Changing a nanobody against Penicillium FK506-binding protein 1B

The target is FK506-binding protein 1B from Penicillium: MGVERKIITRGTGASPASGDKVSIHYTGWIHDPKKANKGFQGKQFDSSRSPGRGPLNVQIGVGQVIKGWDEGVLQMSVGEKSNLTITPDYAYGDKAAGKIPAGSTLIFEVELLKIN

The starting nanobody, numbered sequentially along its chain, is: QVQLQESGGGLVQAGGSLRLSCAASGTSISFLRPGWYRQAPGKEREFVAAISRDGSTNYADSVKGRFTISRDNAKNTVYLQMNSLKPEDTAVYYCAVEYDSPVVVRKPIYWGQGTQVTVSS

A model of the two together, with the target as the first chain:
Amino acid sequence: MGVERKIITRGTGASPASGDKVSIHYTGWIHDPKKANKGFQGKQFDSSRSPGRGPLNVQIGVGQVIKGWDEGVLQMSVGEKSNLTITPDYAYGDKAAGKIPAGSTLIFEVELLKIN
Amino acid sequence: QVQLQESGGGLVQAGGSLRLSCAASGTSISFLRPGWYRQAPGKEREFVAAISRDGSTNYADSVKGRFTISRDNAKNTVYLQMNSLKPEDTAVYYCAVEYDSPVVVRKPIYWGQGTQVTVSS
């Protein structure tokens, strides 16, 4: 419960500590139980890989991002690409957030590019 | 270095209108989420309006129907059209910019210097 991490590509570098600034590429979808053959990826709501965008630079482990990211990314290593499945209580709970309906489980494909 | 320059503030009679502008330099706002905050004397700074990359807008309840946020990406500028102004709208208005990412829950990363709006009765 909370955040489940499944490694897609293993990292070769260090793992971040709480308070570290990290650079991350990601894509996020609403979890859709009907789409098991697509990794449960429903409607895409955001991506750092969109044209004209670049990596997201944030401080991890300090509440700058949703809780599922704070916990999930702290376990990753530099170079790692992983899926994070995040239950609502580790995301936005029962409140809607833009394109994300209330009570949504989220799936992110996350790549940890570097620790600054 | 990123700079946000507000303009268009001033003194206006109740029921009147003002248009605020915020010109950004040192960064492109086209993939960011610019917005406006305000701070009245003795009160905390409060959210007014923001416009996301996809054009969707968000407004504080106190200004819905009276204020309109827009932007011109070619001019790297965001606007706040303020109509039907009330004395309660008197405040310093700040341009602000944040990441256009739902995973980031923290406040804007860049702030302007502020422009005074005074609404007289």
């Amino acid at each position: 419960m909370g955040v489940e991490r499944k490694i897609i590509t293993r990292g070769t570098g260090a793992s971040p500590a709480s308070g570290d600034k990290v650079s991350i590429h990601y894509t996020g979808w609403i979890h859709d139980p009907k789409k098991a053959n697509k990794g449960f990826q429903g409607k895409q709501f955001d991506s750092s890989r969109s044209p004209g965008r670049g990596p997201l630079n944030v401080q991890i482990g300090v509440g700058q991002v949703i809780k599922g990211w704070d916990e999930g990314v702290l376990q990753m290593s530099v170079g790692e690409k992983s899926n994070l499945t995040i239950t609502p209580d580790y995301a936005y709970g029962d409140k809607a957030a833009g394109k994300i309906p209330a009570g949504s489980t989220l799936i992110f494909e996350v790549e940890l590019l570097k620790i600054n | 270095q990123v700079q946000l320059q507000e303009s268009g503030g001033g003194l206006v009679q109740a029921g009147g209108s003002l248009r605020l502008s915020c010109a950004a330099s040192g960064t492109s706002i086209s993939f960011l989420r610019p917005g406006w905050y305000r701070q009245a004397p003795g009160k905390e700074r409060e959210f007014v309006a923001a416009i996301s990359r996809d054009g969707s807008t968000n407004y504080a309840d106190s200004v819905k129907g009276r204020f309109t946020i827009s932007r011109d990406n070619a001019k790297n500028t965001v606007y706040l059209q303020m109509n039907s102004l009330k004395p309660e709208d008197t405040a310093v208005y700040y341009c602000a910019v944040e990441y256009d990412s739902p995973v980031v829950v923290r406040k804007p990363i860049y702030w302007g210097q502020g422009t005074q709006v005074t609404v007289s009765s």

Every structure described here, and every gain, loss or lack of effect, is a computed estimate rather than a measurement.

Trial 1 changes the nanobody's serine 101 to glycine and arginine 106 to tyrosine, both in the CDR3 loop. Ser101 hydrogen-bonds to target Tyr26 and Asp46, while Arg106 bonds to the backbone of target Val62 and lies against Gln64. The pair is predicted to destabilize the complex. No reliable pose emerges, perhaps because both original hydrogen-bonding groups are gone.

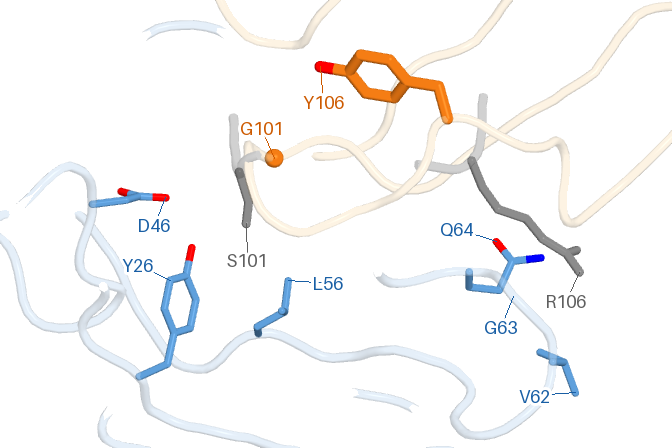
Serine 101 to glycine and arginine 106 to tyrosine near target Tyr26, Asp46, Val62 and Gln64, with old side chains gray, new ones orange and target residues blue. These views use one predicted model apiece and draw its polar contacts as dashes; the text goes by what most predictions agree on, which may be fewer bonds.

Trial 2 changes valine 103 to phenylalanine and valine 104 to alanine in CDR3. Val103 nestles against target Trp69 and Phe108, its backbone bonded to Ile66 and Tyr92, and Val104 touches target Leu56. Predicted affinity is lower. The binder's placement is uncertain, but the ring may crowd a pocket while alanine covers less of the leucine.

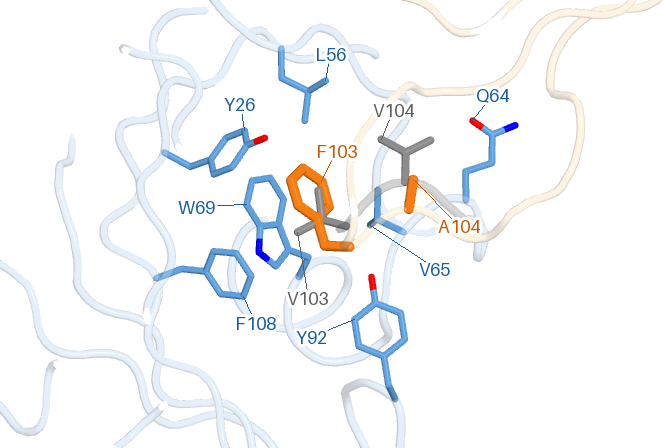
Valine 103 to phenylalanine and valine 104 to alanine, with target Leu56, Trp69 and Phe108.

Trial 3 changes phenylalanine 31 to valine in CDR1 and proline 102 to aspartate in CDR3. Phe31 rests on target Gly52 and Arg53. Pro102 contacts target Phe45, Asp46 and Ile100, and its backbone bonds to Tyr92. This variant is less likely to bind, by the model, and has no dependable pose. A carboxylate beside target Asp46 could be repelled.

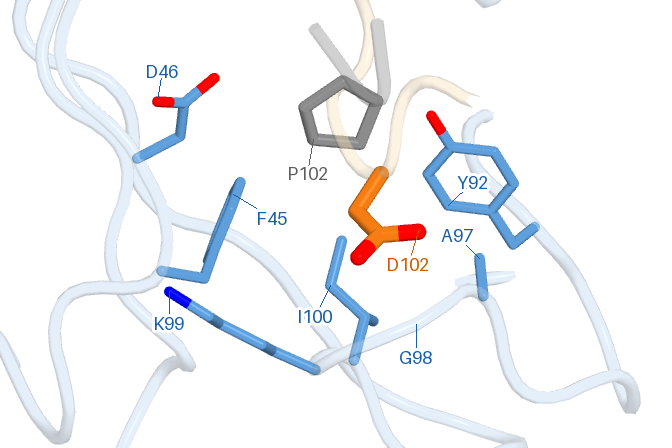
Proline 102 to aspartate, with target Phe45, Asp46, Tyr92 and Ile100.

Trial 4 changes phenylalanine 31, over the target's Gly52 and Arg53, to leucine, and valine 105 to threonine. Val105, in CDR3, pairs backbones with target Gln64 and touches Gln64 and Val65. Predicted affinity falls, and the model cannot settle on an arrangement. Threonine keeps valine's shape but may bring a hydroxyl into a nonpolar contact.

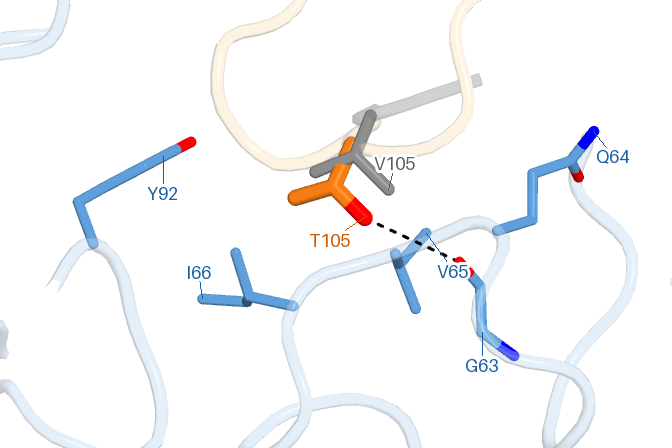
Valine 105 to threonine, with target Gln64, Val65 and Ile66.

Trial 5 changes proline 102 to histidine and valine 104 to glutamine. The proline sits against target Phe45, Asp46 and Ile100, and the valine against Leu56. These changes are predicted to destabilize the complex. Without a trustworthy pose, one can only suggest that larger, polar side chains fit these spots poorly.

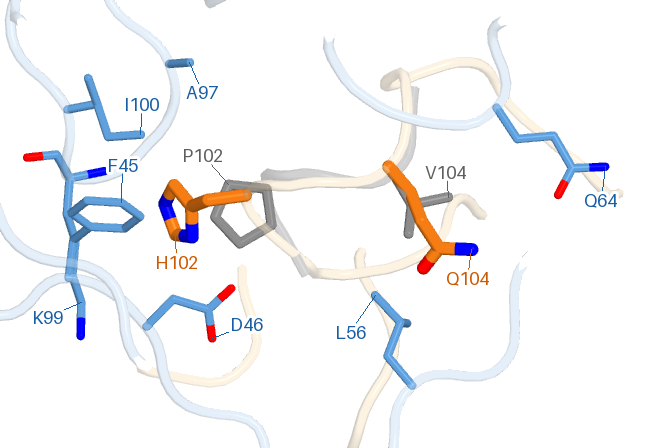
Proline 102 to histidine and valine 104 to glutamine, with target Phe45, Asp46 and Leu56.

Trial 6 changes phenylalanine 31 to histidine and, in CDR2, arginine 53 to valine. Phe31 covers target Gly52 and Arg53, and the binder's Arg53 lies near that same positively charged arginine. Predicted affinity is higher, and this design becomes the running best. His31 still touches target Arg53 and adds a hydrogen bond to the Gly52 backbone, while Val53 also contacts the arginine. A ring that can hydrogen-bond may suit this loop, and charge repulsion may ease, but the effects cannot be separated.

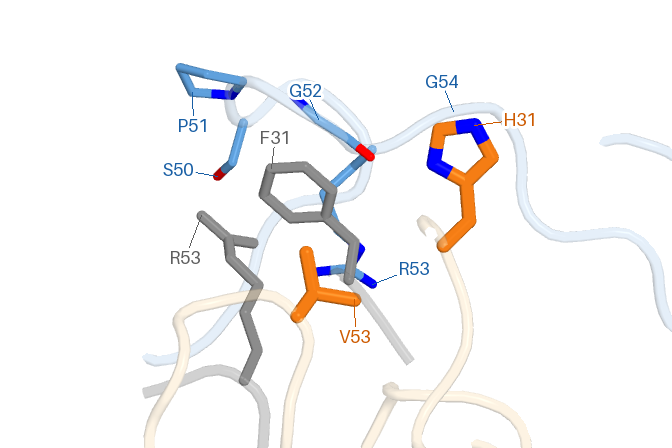
Phenylalanine 31 to histidine and arginine 53 to valine, with target Gly52, Arg53 and Gly54.

Trial 7 changes aspartate 54 to tryptophan in CDR2 and serine 101 to isoleucine. Asp54 has no lasting target contact, whereas Ser101 bonds to target Tyr26 and Asp46. The design is much less likely to bind, by the model. No credible pose results, possibly because isoleucine puts nonpolar bulk where a hydroxyl met polar partners.

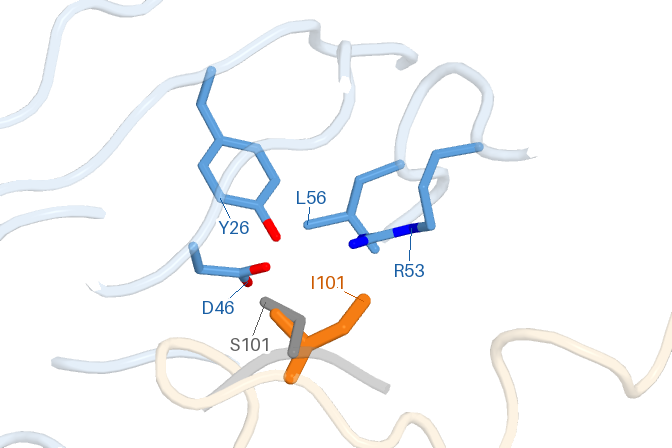
Serine 101 to isoleucine, with target Tyr26, Asp46 and Leu56.

Trial 8 changes leucine 32 to tyrosine and proline 34 to alanine, CDR1 positions with no persistent target contact. The pair is predicted to stabilize the complex and joins the running best. Neither new residue engages the target, but the binder's His31 and Ser30 backbone gain hydrogen bonds to target Arg53. The benefit may be indirect, through the shape of CDR1.

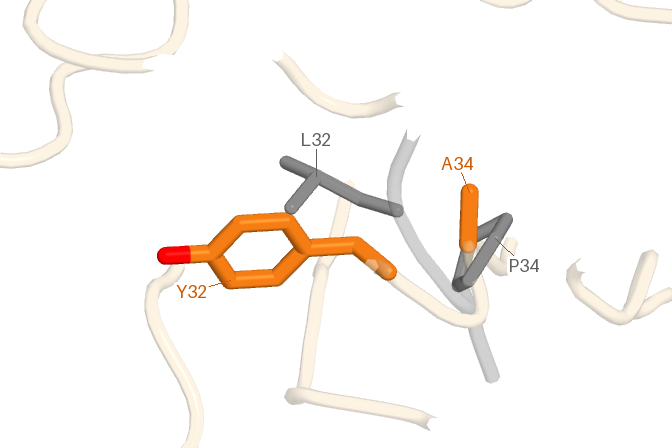
Leucine 32 to tyrosine and proline 34 to alanine, with no target residue near enough to draw.

Trial 9 changes valine 53 back to arginine and, in CDR3, proline 108 to threonine. Val53 touches target Arg53, and Pro108 makes no regular contact. Predicted affinity rises, so both changes are carried forward. The restored arginine forms a salt bridge with target Asp46, which may outweigh the like charge it still meets at target Arg53. Thr108 stays off the interface. The CDR1 hydrogen bonds gained in trial 8 disappear, as does a contact between His31 and target Tyr26.

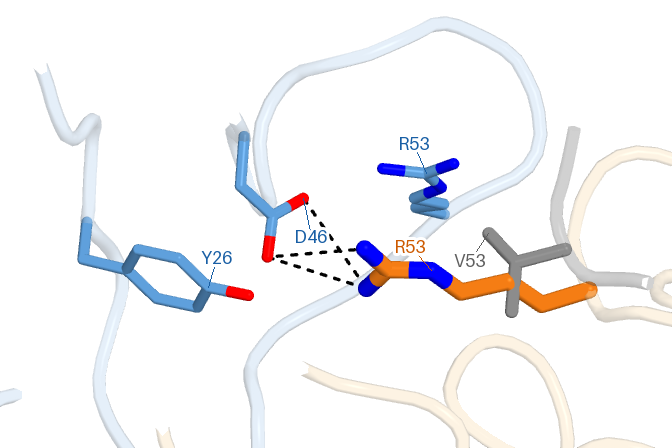
Valine 53 to arginine, with target Tyr26, Asp46 and Arg53.

Trial 10 changes aspartate 54 to asparagine and serine 101 to tyrosine. Asp54 grazes target Arg53, and Ser101 bonds to target Tyr26. Predicted affinity is far lower. Tyr101 leans on Tyr26 and Leu56 without that bond, and Asn54 has no stable contact. The binder's Ser30 loses its hold on target Arg53 and Gly54, and His31 leaves Ser48, suggesting that the larger ring may displace CDR1.

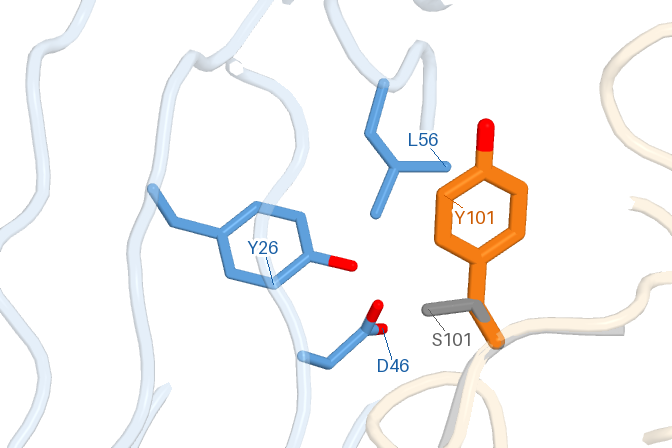
Serine 101 to tyrosine, with target Tyr26, Asp46 and Leu56.

Trial 11 changes histidine 31 to aspartate and arginine 106 to tyrosine. His31 now contacts target Ser48, Arg53 and Leu56 and bonds to the Gly54 backbone. Arg106 bonds to the backbones of target Val62 and Gln64. The pair is predicted to destabilize the complex greatly, and the pose is unresolved. Aspartate probably cannot cover the surface that histidine does, and tyrosine lacks arginine's flexible reach.

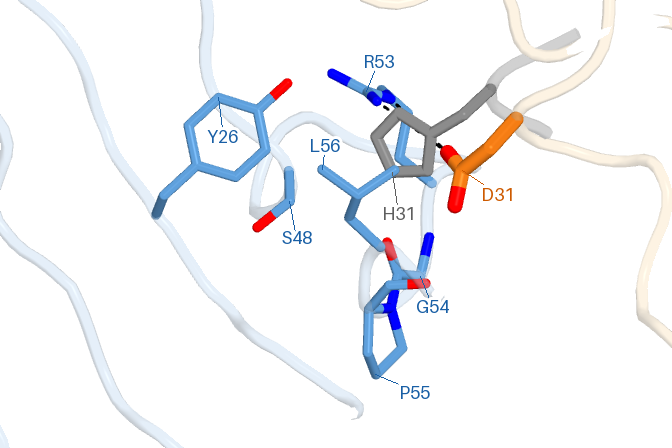
Histidine 31 to aspartate, with target Ser48, Arg53, Gly54 and Leu56.

Trial 12 changes serine 30 to aspartate in CDR1 and tyrosine 99 to lysine in CDR3. Ser30 touches target Arg53 and bonds to the Gly54 backbone. Tyr99 lies on target Leu56 and Val58 and bonds to the Asn57 backbone. Predicted affinity is about the same, and the running best stands. Asp30 keeps serine's contacts and Lys99 retains only the hydrogen bond, so the ring's packing appears dispensable.

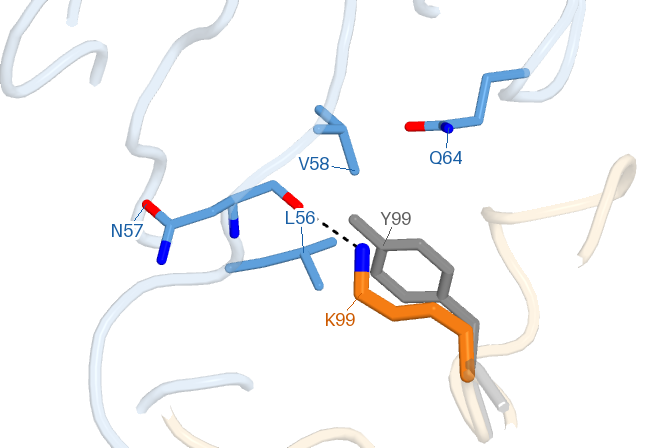
Tyrosine 99 to lysine, with target Leu56, Asn57 and Val58.

Trial 13 changes threonine 27 to isoleucine in CDR1 and tyrosine 99 to methionine. Both original residues hydrogen-bond to target Asn57, and Tyr99 also covers Leu56 and Val58. The variant is about as likely to bind, by the model, and is not kept. Ile27 loses contact and Met99 touches only Leu56, which implies that the bonds to Asn57 contribute little.

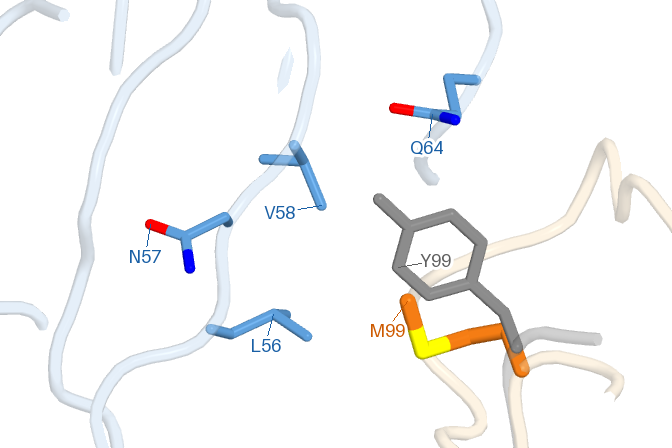
Tyrosine 99 to methionine, with target Leu56, Asn57 and Val58.

Trial 14 changes serine 30 to aspartate and arginine 53 to leucine. Ser30 meets target Arg53 and Gly54, and the binder's Arg53 pairs with target Asp46. Predicted affinity drops. Asp30 again preserves its contacts, but Leu53 only brushes target Arg53, and framework Asn73 loses a bond to the target's Gly52 backbone. Since Asp30 was tolerated in trial 12, the missing salt bridge is the likelier cause.

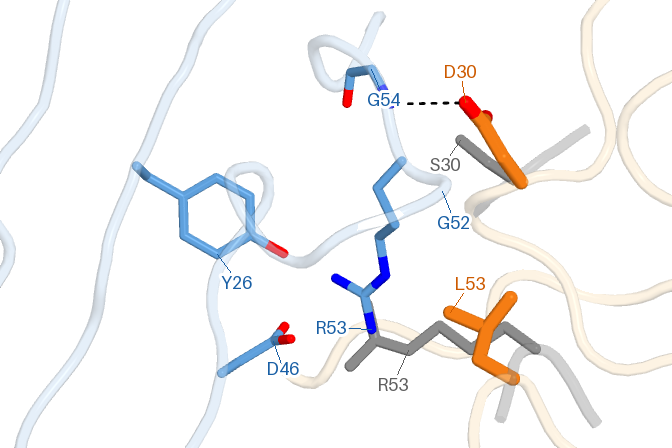
Serine 30 to aspartate and arginine 53 to leucine, with target Asp46, Arg53 and Gly54.

Trial 15 changes proline 102 to glycine and valine 103 to tyrosine. Pro102 rests on target Phe45 and Asp46, Val103 on Trp69 and Phe108, and both backbones bond to Tyr92. This design is far less likely to bind, by the model, which cannot place it with confidence. Glycine may loosen the loop, and tyrosine may overfill the aromatic pocket.

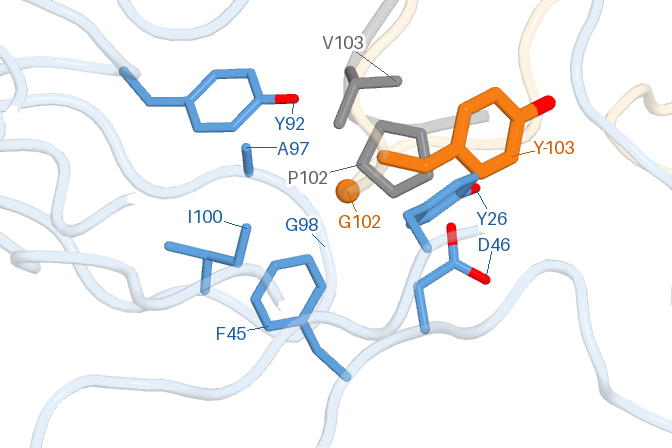
Proline 102 to glycine and valine 103 to tyrosine, with target Phe45, Asp46 and Tyr92.

Trial 16 changes tyrosine 99 to arginine and valine 105 to tyrosine. Tyr99 spans target Leu56 to Val58, and Val105 touches Val65 and Ile66 while pairing backbones with Gln64. The changes are predicted to destabilize the complex. Arg99 keeps only the Asn57 backbone bond, while Tyr105 adds contact with target Tyr92 and a bond to the Ala91 backbone. However, His31 leaves target Arg53, and Ser101 and Val103 lose their bonds to target Tyr26 and Tyr92. Because position 99 has proved tolerant, the new ring probably shifts the loop.

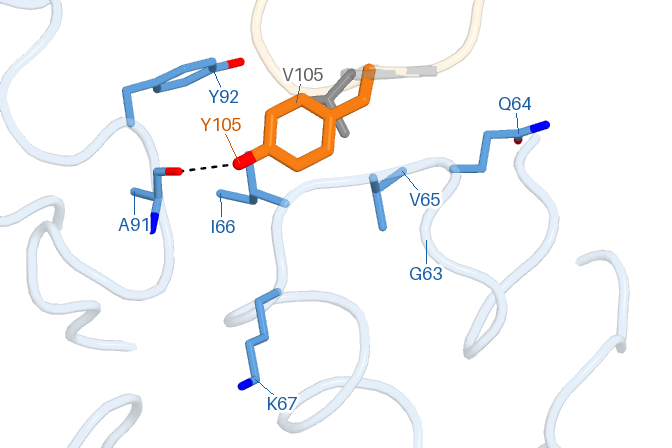
Valine 105 to tyrosine, with target Gln64, Val65, Ile66, Ala91 and Tyr92.

Trial 17 changes valine 103, against target Trp69 and Phe108, to phenylalanine, and arginine 106, bonded to target Val62 and Gln64, to tyrosine. Predicted affinity is much lower. Phe103 keeps valine's contacts and also reaches target Tyr26, Leu56 and Ile66, but Tyr106 loses the Val62 bond. His31 trades target Arg53 for Tyr26, Ser101 loses its Tyr26 bond, and Pro102 leaves target Asp46. Fuller packing in the pocket may come at the expense of neighboring contacts.

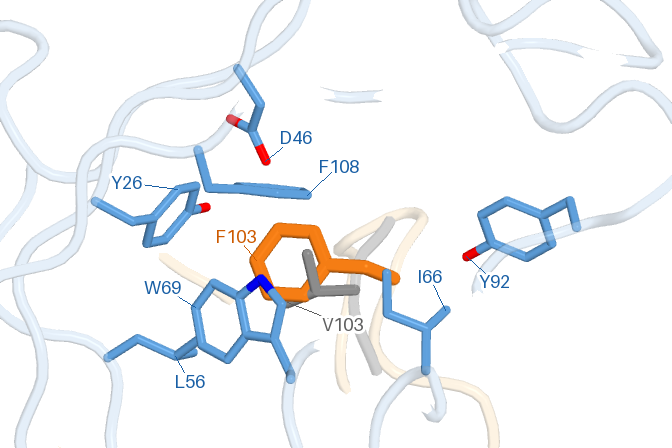
Valine 103 to phenylalanine, with target Tyr26, Leu56, Ile66, Trp69 and Phe108.

Trial 18 changes valine 104 to tyrosine and arginine 106 to serine. Val104 lightly touches target Val58, Gln64 and Val65, and Arg106 holds the Val62 and Gln64 backbones. A large destabilization of the complex is predicted. Tyr104 covers target Leu56, Val58 and Gln64, while the binder's Tyr99 gives up its earlier contacts and bonds to Gln64. Ser106 makes neither of arginine's bonds, so this end of the loop may be poorly anchored.

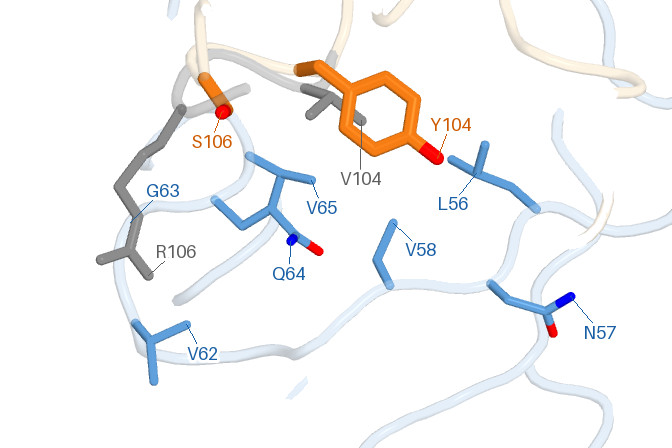
Valine 104 to tyrosine and arginine 106 to serine, with target Leu56, Val58, Val62 and Gln64.

Trial 19 changes glutamate 98 to arginine and tyrosine 99 to asparagine in CDR3. Glu98 has no consistent target contact, while Tyr99 meets target Leu56, Asn57 and Val58. The design is more likely to bind, by the model, and becomes the running best. Arg98 stays clear of the target and Asn99 only skims Leu56, so their own contacts do not explain the gain. Elsewhere, the binder's Asp54 forms a salt bridge with target Arg53 and Val104 settles on Leu56, although Pro102 leaves Phe45. A subtle repositioning of the loops may be responsible.

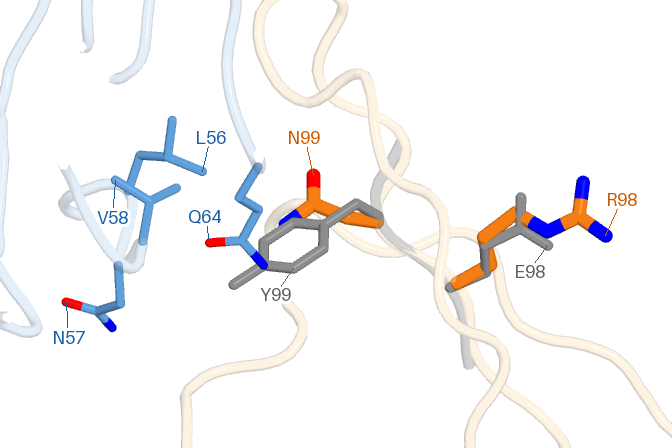
Tyrosine 99 to asparagine and glutamate 98 to arginine, with target Leu56, Asn57 and Val58.

The best design overall is that of trial 19, with a confidently modelled interface and far higher predicted affinity than the start. It carries His31, Tyr32, Ala34, Arg98, Asn99 and Thr108, with Arg53 restored.

Its sequence is: QVQLQESGGGLVQAGGSLRLSCAASGTSISHYRAGWYRQAPGKEREFVAAISRDGSTNYADSVKGRFTISRDNAKNTVYLQMNSLKPEDTAVYYCAVRNDSPVVVRKTIYWGQGTQVTVSS

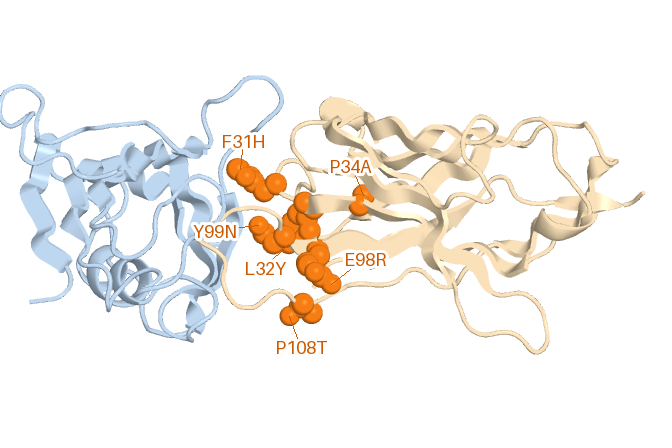
The whole final complex, with the target pale blue, the binder pale orange and side chains that differ from the start as orange spheres.

Against this target, the predictions favor keeping CDR3 residues 101 to 106 intact. That means a small hydroxyl at 101 for target Tyr26, proline at 102 beside Asp46, and compact nonpolar valines at 103 to 105 against Trp69, Phe108, Leu56 and Val65. Arginine at 106 reaches the target's Val62 backbone, and the binder's main chain bonds to Gln64, Ile66 and Tyr92. Every trial that altered this stretch lowered predicted affinity, although changes always came in pairs, so individual preferences remain inferences.

Around the target's Gly52 to Gly54 loop, the predictions favor histidine at 31, which both packs and hydrogen-bonds, together with arginine at 53 to pair with target Asp46 and aspartate at 54 to pair with target Arg53. Binder positions 27, 30 and 99 appear more forgiving, and changes just off the interface may help indirectly. The model argues against losing the hydrogen bonds at 101 and 106, and against bulky aromatic residues in the core of CDR3, even when they make new contacts of their own.